# Reviewing a nanobody against probable RNA-binding protein 46

The site on probable RNA-binding protein 46, from jawed vertebrates, mixes two kinds of chemistry. A short helix carries a run of acidic side chains, with aromatic and aliphatic groups close beside them. A binder has to cover the nonpolar surface without leaving carboxylates stranded away from both water and a partner.

Target sequence: MEGWEGPPPPRGCEVFVGKIPRDMYEDELVPVFQRAGKIYEFRLMMEFSGENRGYAFVMYTTREEAQNAIKMLNNYEIRPGKFIGVCVSLDNCRLFIGAIPKEKKKEEILEEMKKVTEGVVDVIVYPSATDKTKNRGFAFVEYESHRAAAMARRKLIPGTMLF

Starting nanobody (VHH): EVQLVESGGGLVQTGDSLRLSCAASGSDGPFKFMAWFRQAPGKQRELVARVFSGLSPYYADFAKVRFTISRDTAKQTVYLQMSSLRPEDTAVYYCAVRESGKWYWGQGTQVTVSS

Co-folded model of the target and the binder:
């Protein structure tokens, strides 16, 4: 949410939204989800091409608003014949980190993430299928809580130096 | 009718910065959804950054660290601050606004980054 200065909302405030038509953006989606409550953060997942990936995460300011979104908007007909799915977001304690040099090891990534964010518990790194001594260019950082993960996401805005 | 005029492009060297501007006109009210796209020779047009009123901006992965979108609602102008430019950033950069599920495009401004 632009202009929000308080802490991120507590656990249970985020919903997962699936089956989103690929040519939709915030102009069509945000007004729909605002009917259920006040939106803290709206994250429409994007392809490199500029189309969305068919899903989004919507974090409301309260748990009640998130539950209301599920009741109101699960199976909502967003366009004729197109129905979206809305459910509880299950994996909100992890943060995806891309553009990692392929030679970096788990321990190096963990150390760097602990320097720039708080609440780091672990880092999940998958080996490359073609060279098992290298990573795949990304990692997941596991945080102690969804709040720690949400704070880390906000701290890692454009201009933050990583690796 | 909606009109978008980009400016600020040019020839720069690797590592330089540029600030692109886009003046929007031809609507009764402020544009709520403004974006920058780019198209390199032989490639499809791709999103660089976008901003919808009241939400934090969205950036493509290649732009997250080096580019910043901002806007001046009073002037109906959107900006793209580009830093640490690389040869792969060479493209025509297009300003866009979105209304009623449709994109409206400017003419584009050329950005060329030399080695």
């Amino acid at each position: 949410m632009e202009g929000w200065e308080g802490p991120p909302p507590p656990r249970g405030c985020e919903v997962f939204v699936g089956k989103i038509p690929r040519d939709m953006y915030e102009d069509e989606l945000v007004p729909v989800f605002q009917r259920a409550g006040k939106i803290y953060e709206f994250r429409l997942m994007m392809e490199f091409s500029g189309e969305n990936r068919g899903y989004a995460f919507v974090m409301y300011t309260t748990r009640e608003e998130a539950q209301n979104a599920i009741k109101m908007l699960n199976n909502y007909e967003i366009r004729p014949g197109k129905f979206i799915g809305v459910c509880v977001s299950l994996d909100n304690c992890r943060l995806f980190i891309g553009a990692i040099p392929k030679e970096k090891k788990k321990e190096e990534i963990l150390e760097e993430m602990k320097k720039v964010t708080e609440g780091v518990v672990d880092v999940i790194v998958y080996p490359s299928a073609t060279d098992k001594t290298k990573n795949r260019g990304f990692a997941f950082v596991e945080y102690e809580s969804h709040r720690a993960a949400a704070m880390a996401r906000r701290k890692l805005i454009p201009g933050t130096m990583l690796f | 009718e909606v009109q978008l005029v980009e400016s600020g492009g040019g020839l720069v060297q690797t590592g330089d910065s540029l600030r692109l501007s886009c003046a929007a006109s031809g609507s009764d009210g402020p544009f709520k959804f403004m974006a920058w796209f780019r198209q390199a020779p032989g490639k499809q047009r791709e999103l660089v950054a976008r901003v919808f009123s009241g939400l934090s901006p969205y950036y493509a992965d290649f732009a997250k660290v080096r580019f910043t979108i901002s806007r001046d609602t009073a002037k109906q102008t959107v900006y793209l601050q580009m830093s640490s430019l690389r040869p792969e950033d060479t493209a025509v950069y297009y300003c866009a606004v979105r209304e009623s599920g449709k994109w409206y495009w400017g003419q584009g401004t050329q950005v060329t980054v030399s080695s």

Residues are numbered sequentially along each chain, not by an antibody scheme. All structures and outcomes here come from computation, and none from an assay.

At the start, the binder's F33, R50, F52 and R98 gather around target Y25 and the acidic E26, D27 and E28. Each mutant is built on the incumbent, the best design so far, and judged against it.

## W103I

Binder W103, in CDR3, rests against target Y25. Here its replacement by isoleucine is examined, and predicted binding is diminished by it.

The mutant has no reliable pose, so its contacts cannot be read. A small branched side chain probably cannot replace the broad face that an indole offers to a tyrosine. W103 stays.

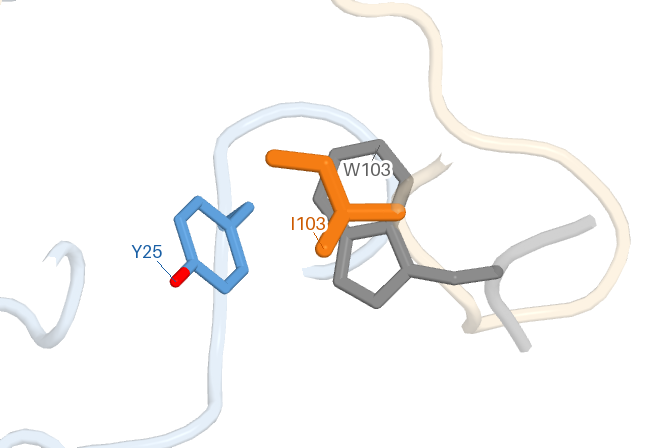
W103I beside target Y25, with the old side chain in gray, the new one in orange and target residues in blue, as in all the close-ups. Each close-up shows one of several predicted models, with close polar atoms joined by dashes; the text counts only contacts that most of the models share.

## F33R

Binder F33, in CDR1, lies against target Y25 and D27. With arginine in its place, the binder is predicted to bind the target less readily.

No dependable structure emerges. A positive charge looks attractive beside D27, but the result suggests that this position is more useful as a flat, nonpolar packing surface. The substitution is dropped.

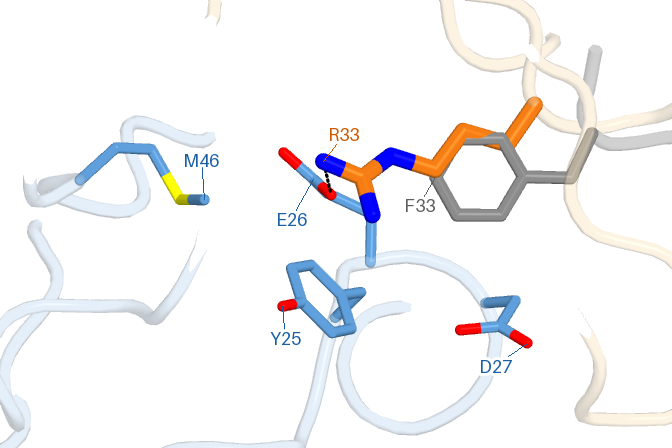
F33R with target Y25, E26, D27 and M46.

## F52R and L55H

In CDR2, binder F52 covers target E26, D27 and V30, while binder L55 touches target F42. Arginine and histidine go in together, and binding drops, per model.

The docking becomes too uncertain to interpret. Both substitutions put polar groups where hydrophobic ones were packed, which may be the cost, but their shares cannot be separated. Neither is kept.

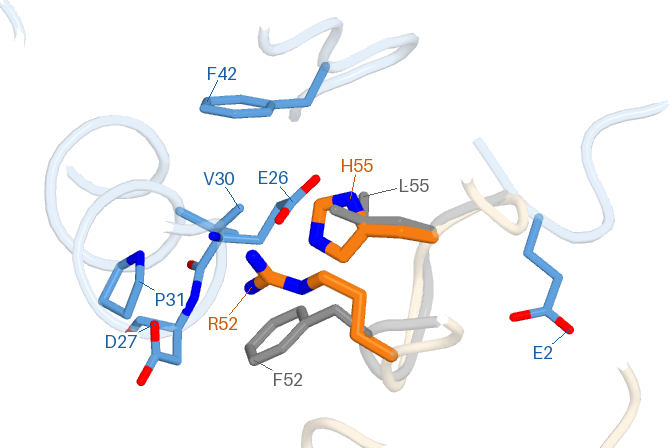
F52R and L55H laid onto the earlier design's pose, with target E2, E26, D27, V30, P31 and F42.

## E99R

Binder E99, in CDR3, makes no consistent contact with the target. For the E99R mutant, the computed affinity improves.

R99 only grazes target D27. Elsewhere, the binder's G101 gains a backbone hydrogen bond to D27 and its L55 reaches target V30, while binder E46 leaves target F48. The likely reason is electrostatic: turning a negative charge positive should help CDR3 settle near the acidic helix, even without a direct salt bridge. This mutant becomes the incumbent.

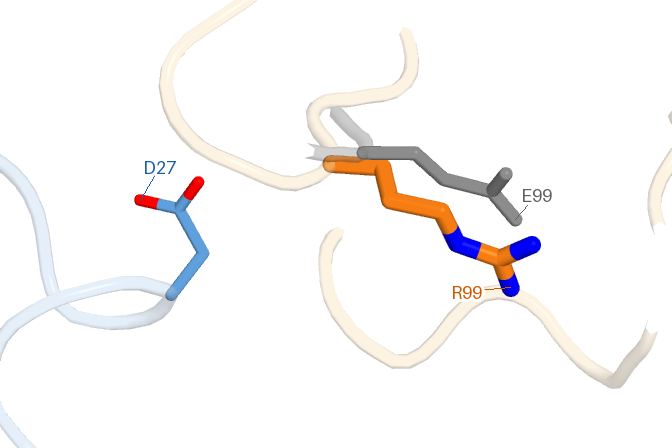
E99R with target D27.

## S56G

Binder S56, in CDR2, just brushes target M1. Think of its change to glycine as a predicted downgrade to binding.

The mutant cannot be placed with confidence, and so faint a contact does little to explain why. Glycine may leave CDR2 too flexible to present its neighboring side chains well. The incumbent keeps serine.

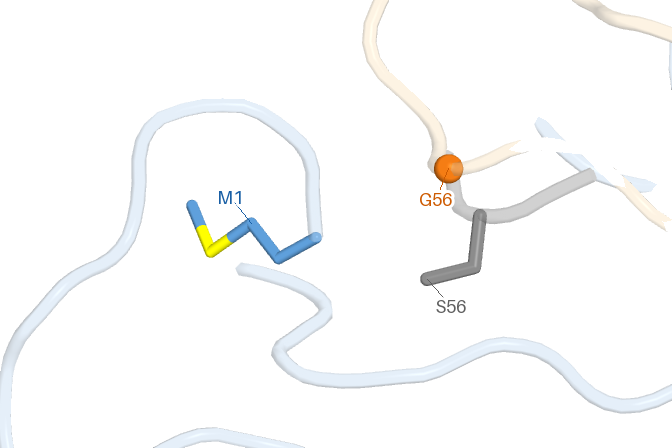
S56G with target M1.

## F33I and Y58F

Binder F33 now packs against target Y25, E26 and D27, and binder Y58, in CDR2, against target M46. Here isoleucine at 33 and phenylalanine at 58 are examined together, and predicted binding is greatly diminished.

There is no trustworthy pose. One substitution removes a whole aromatic ring and the other only a hydroxyl. Given F33R, the lost ring is the likelier cause, though this pair cannot establish that. Both are discarded.

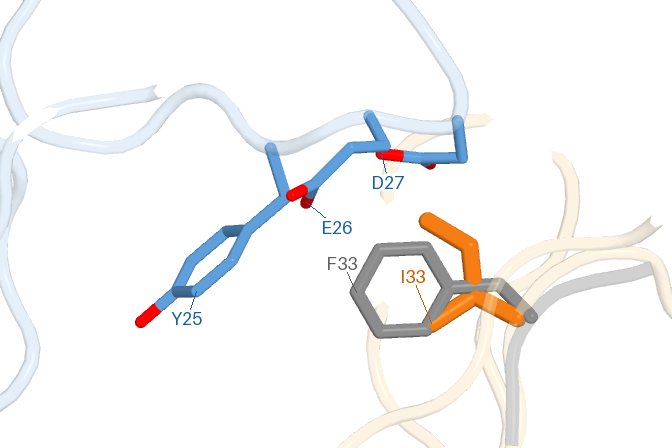
F33I laid onto the earlier design's pose, with target Y25, E26 and D27.

## Y58D

Binder Y58 leans on target M46. With aspartate in its place, the binder is predicted to bind the target more readily.

The local contacts do not explain this: the M46 packing disappears, and D58 sits near the like charge of target E26. Elsewhere, binder F52 extends onto target P31, and binder R71 forms a salt bridge with target E2. Perhaps removing the bulky ring lets CDR2 seat differently. Y58D joins E99R in the incumbent.

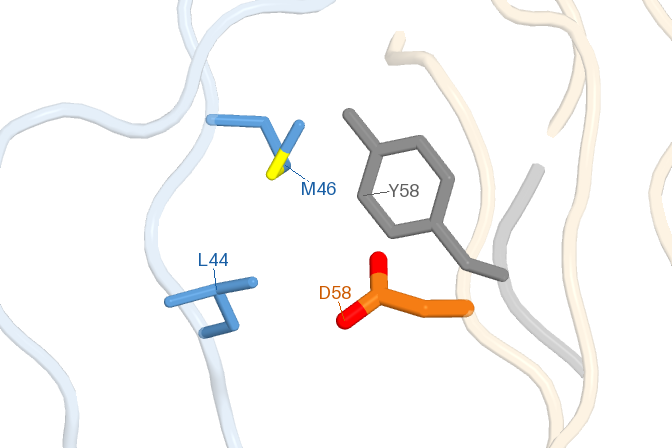
Y58D with target L44 and M46.

## R98K

Binder R98, in CDR3, forms salt bridges with target D27 and E28, packs along Y25 and D27, and hydrogen bonds to the backbone of D23. It also lies near the like charge of target R79. When lysine is tried, binding drops sharply, per model.

No convincing pose remains, although the charge is unchanged. Arginine's flat guanidinium can donate hydrogen bonds in several directions while lying against a neighbor, and lysine's compact amine probably cannot serve all these partners at once. R98 stays.

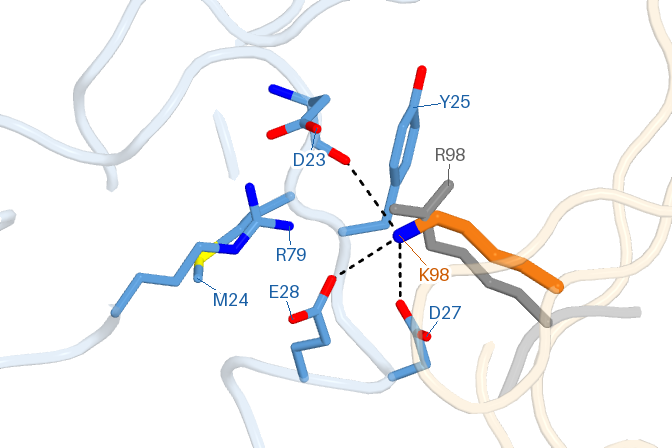
R98K with target D23, M24, Y25, D27, E28 and R79.

## R98H and G101N

Binder R98 holds the same network around target D23, Y25, D27 and E28, and binder G101 hydrogen bonds through its backbone to D27. For the mutant with histidine at 98 and asparagine at 101, the computed affinity declines steeply.

The complex is again too uncertain to read. Histidine is shorter than arginine and mostly uncharged, so it is unlikely to sustain the salt bridges. Asparagine may add a cost of its own, which is not isolated here. Neither goes forward.

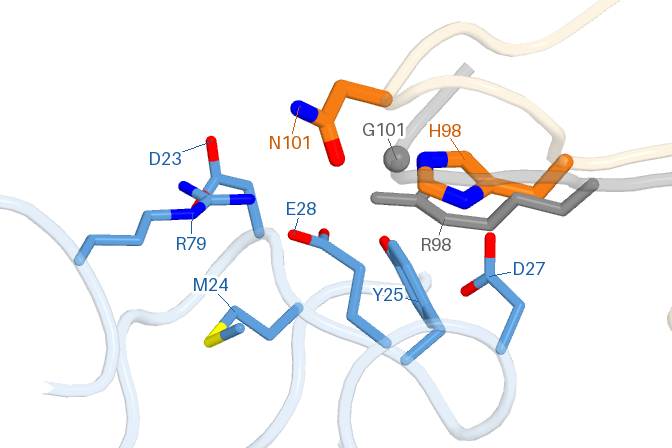
R98H and G101N with target D23, M24, Y25, D27, E28 and R79.

## F52P

Binder F52 spans target E26, D27, V30 and P31. Think of proline here as a large predicted downgrade to binding.

P52 touches only E26. The binder's F33 loses its packing on target E26 and D27, and its R50 stops packing on E26. New contacts appear, from binder F37 to target G50, binder L47 to the backbone of target F48, and binder L55 to target E26, but they do not compensate. Proline probably both uncovers the helix and distorts the CDR2 backbone. It is rejected.

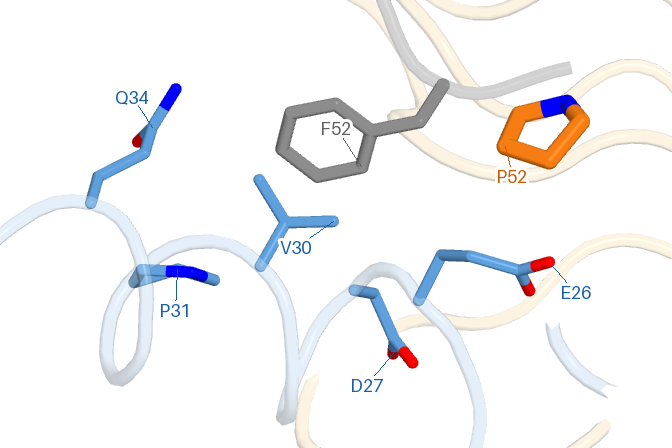
F52P with target E26, D27, V30, P31 and Q34.

## F52L

Binder F52 still covers the target helix from E26 to P31. Here leucine is examined in its place, and predicted binding is diminished by it.

L52 keeps target E26, D27 and V30 but falls short of P31. Binder S56 gains a hydrogen bond to the backbone of target M1. However, binder L55 leaves target I39, binder R71 loses its salt bridge to target E2, and binder S100 loses its backbone bond to target D27. Hydrophobicity alone seems insufficient without the reach and flatness of a ring. The incumbent stands.

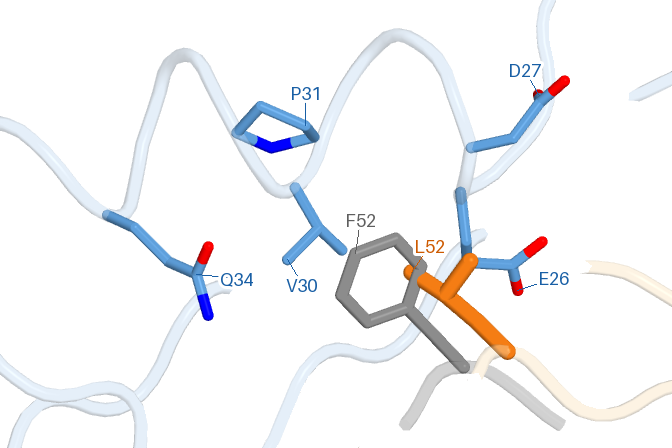
F52L with target E26, D27, V30, P31 and Q34.

## F52Y and S56R

Binder F52 rests on target E26, D27, V30 and P31, while binder S56 now only skims target G3 and R154. With tyrosine at 52 and arginine at 56, the binder is predicted to bind the target more readily.

Y52 preserves the ring's contacts, and R56 lightly brushes target M1, E2, G3, W4 and Y40. The salt bridge from binder R71 to target E2 is lost. A hydroxyl may suit the partly polar helix surface, and added positive charge may suit the acidic surroundings, but neither substitution can take the credit alone. Both enter the incumbent.

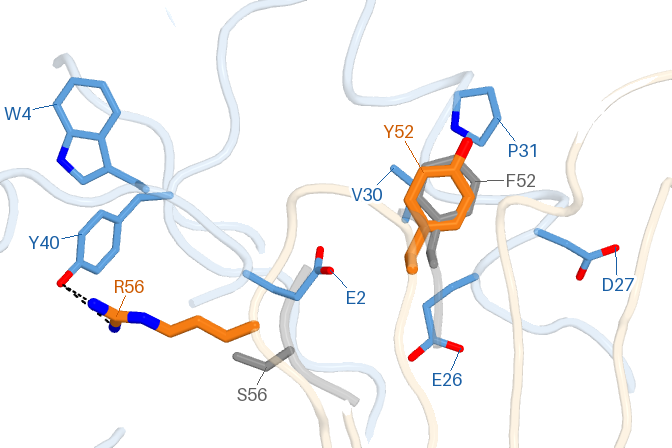
F52Y and S56R with target E2, W4, E26, D27, V30, P31 and Y40.

## R50K

Binder R50, in CDR2, packs against target E26 and M46, forms a salt bridge with E26, and hydrogen bonds to the backbone of target L44. When lysine is tried, binding drops, per model.

K50 retains the packing and the salt bridge but loses the L44 bond. That points to arginine's ability to hold a carboxylate and a backbone carbonyl together. As at binder position 98, preserving the charge is not enough, and arginine stays.

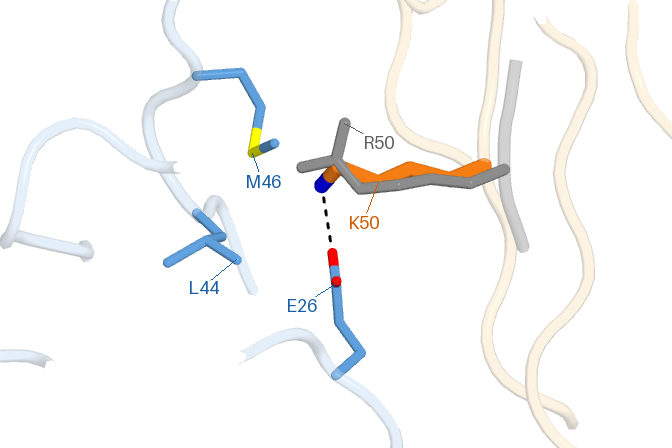
R50K with target E26, L44 and M46.

## G101T

Binder G101 makes its backbone hydrogen bond to target D27. For the G101T mutant, the computed affinity declines.

T101 packs against target E28 and no longer bonds to D27. Binder R98 loses its bond to target D23 and moves away from target R79, and binder Y52 slips off target P31. Binder L55 gains target F42 and binder R71 regains target E2, without making up the difference. A side chain at 101 probably keeps CDR3 from lying close to the helix, so glycine is retained.

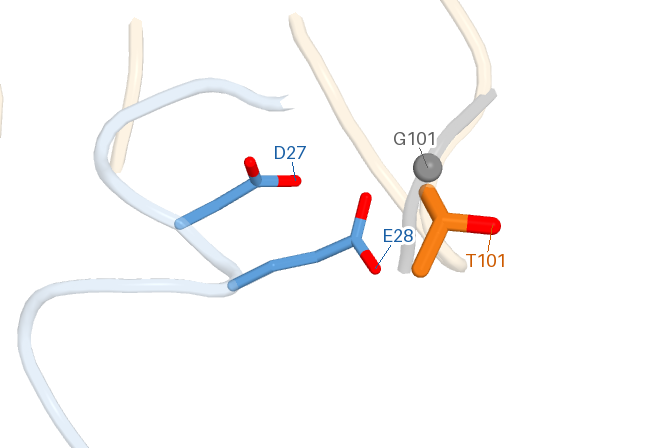
G101T with target D27 and E28, the old binder laid onto the new pose.

## Y52F and D58L

Binder Y52 covers target E26, D27, V30 and P31, and binder D58 sits near the like charge of E26. Think of phenylalanine at 52 together with leucine at 58 as a predicted downgrade to binding.

F52 touches the same residues, and L58 packs against target R43. Removing an apparent repulsion and adding a contact sounds helpful, so the contacts offer no clear explanation. The cost could lie in the lost hydroxyl, the lost aspartate or both. The incumbent is unchanged.

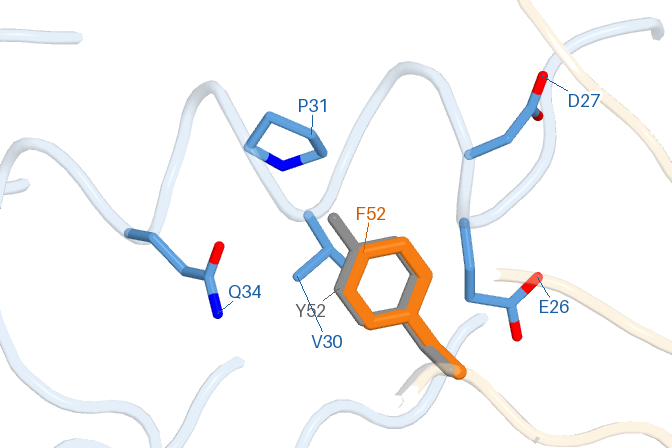
Y52F with target E26, D27, V30, P31 and Q34.

## R56P and R99H

Binder R56 lightly touches the target's N-terminal residues and Y40, and binder R99 grazes target D27. Here proline at 56 and histidine at 99 are examined together, and predicted binding is greatly diminished.

P56 packs on target M1, while H99 finds no lasting partner. Binder Y52 loses target P31, and binder L55 trades target V30 and I39 for F42. The pair removes positive charge from both loops and constrains the CDR2 backbone, and either effect could be responsible. Both arginines remain.

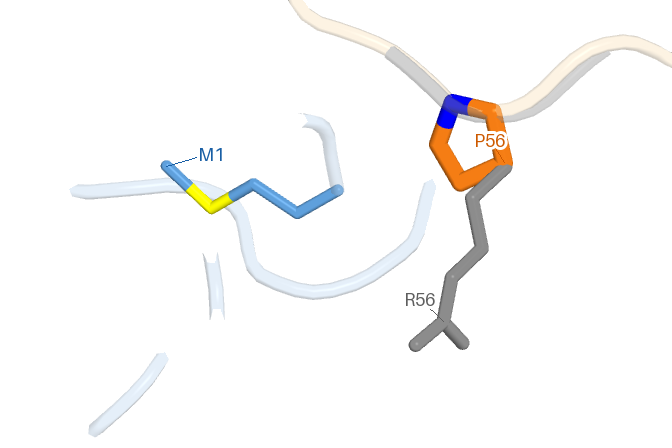
R56P with target M1, the old binder laid onto the new pose.

## G54Y and G101D

Binder G54, in CDR2, shares a backbone-to-backbone hydrogen bond with target G3, and binder G101 bonds to target D27. With tyrosine at 54 and aspartate at 101, the binder is predicted to bind the target far less readily.

The pose shifts. Y54 packs on target E2 and hydrogen bonds to target Q34, while D101 presses against target E28, close to the negative charges of both D27 and E28. Binder L47 gains a backbone bond to target F48, but binder Y52 loses target P31 and binder R98 loses target D23. Crowding and repulsion at 101 would fit the G101T result, although Y54 may also contribute. Both glycines stay.

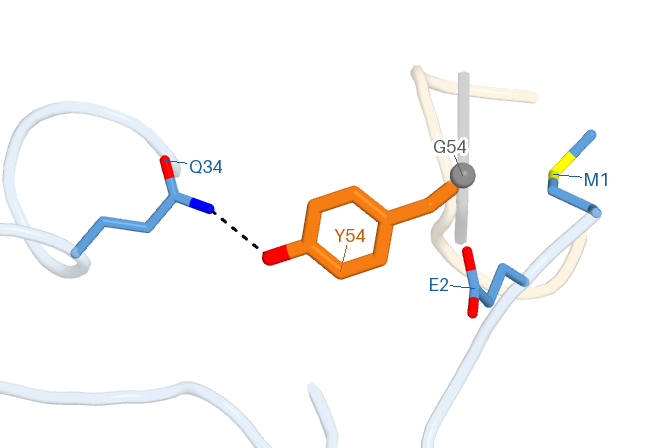
G54Y with target M1, E2 and Q34, the old binder laid onto the new pose.

## S100T

Binder S100, in CDR3, makes a backbone hydrogen bond to target D27. When threonine is tried, binding holds about steady, per model.

T100 makes the same bond. Since the contact uses the main chain, an extra methyl group probably matters little. With no clear gain, the incumbent keeps serine.

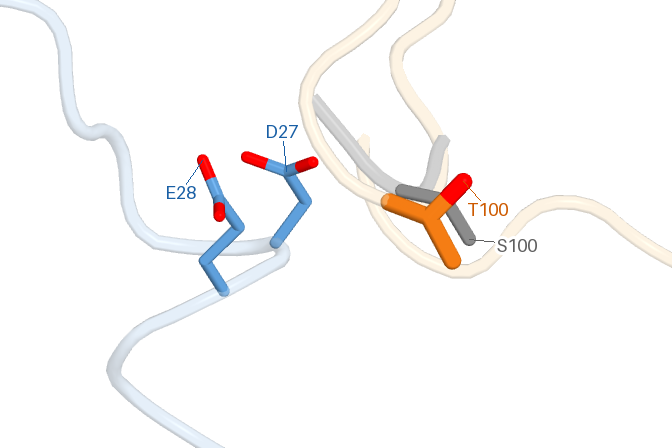
S100T with target D27 and E28.

## What this target wants from a binder

The best design carries F52Y, S56R, Y58D and E99R. It is predicted to bind far better than the starting nanobody, though its modelled interface is only moderately confident.

Final sequence: EVQLVESGGGLVQTGDSLRLSCAASGSDGPFKFMAWFRQAPGKQRELVARVYSGLRPDYADFAKVRFTISRDTAKQTVYLQMSSLRPEDTAVYYCAVRRSGKWYWGQGTQVTVSS

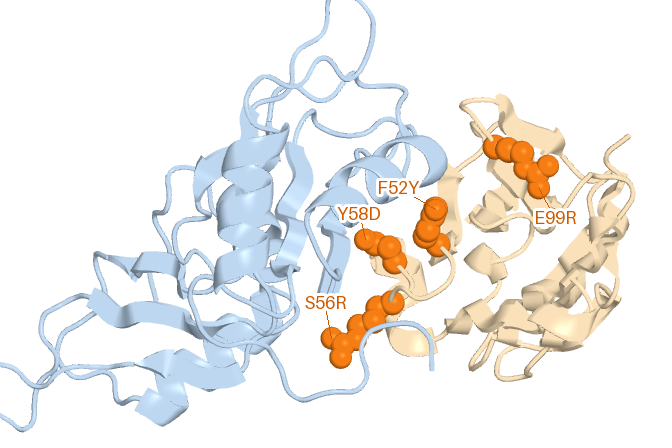
The whole final complex, with the target in pale blue, the binder in pale orange and the side chains that differ from the start as orange spheres.

The predictions favor arginine at binder positions 98 and 50, where it pairs with target carboxylates and also reaches the target backbone: R98 serves D27, E28 and D23, and R50 serves E26 and L44. They favor aromatic rings alongside, with binder F33 and W103 against target Y25, and binder Y52 along the target helix as far as P31.

They also favor glycine at binder position 101, whose backbone joins that of position 100 in bonding to target D27. At the binder's edge, arginine is preferred to glutamate at 99, and aspartate to tyrosine at 58, the latter for no clear reason. The support for R56 and for the Y52 hydroxyl comes only from paired substitutions, as does that for keeping G54 and L55.

The changes to avoid, on these predictions, are lysine for either anchoring arginine, aliphatic or charged replacements for the aromatic rings at 33, 52 and 103, proline at 52, glycine at 56, and a side chain at 101, probably an acidic one most of all.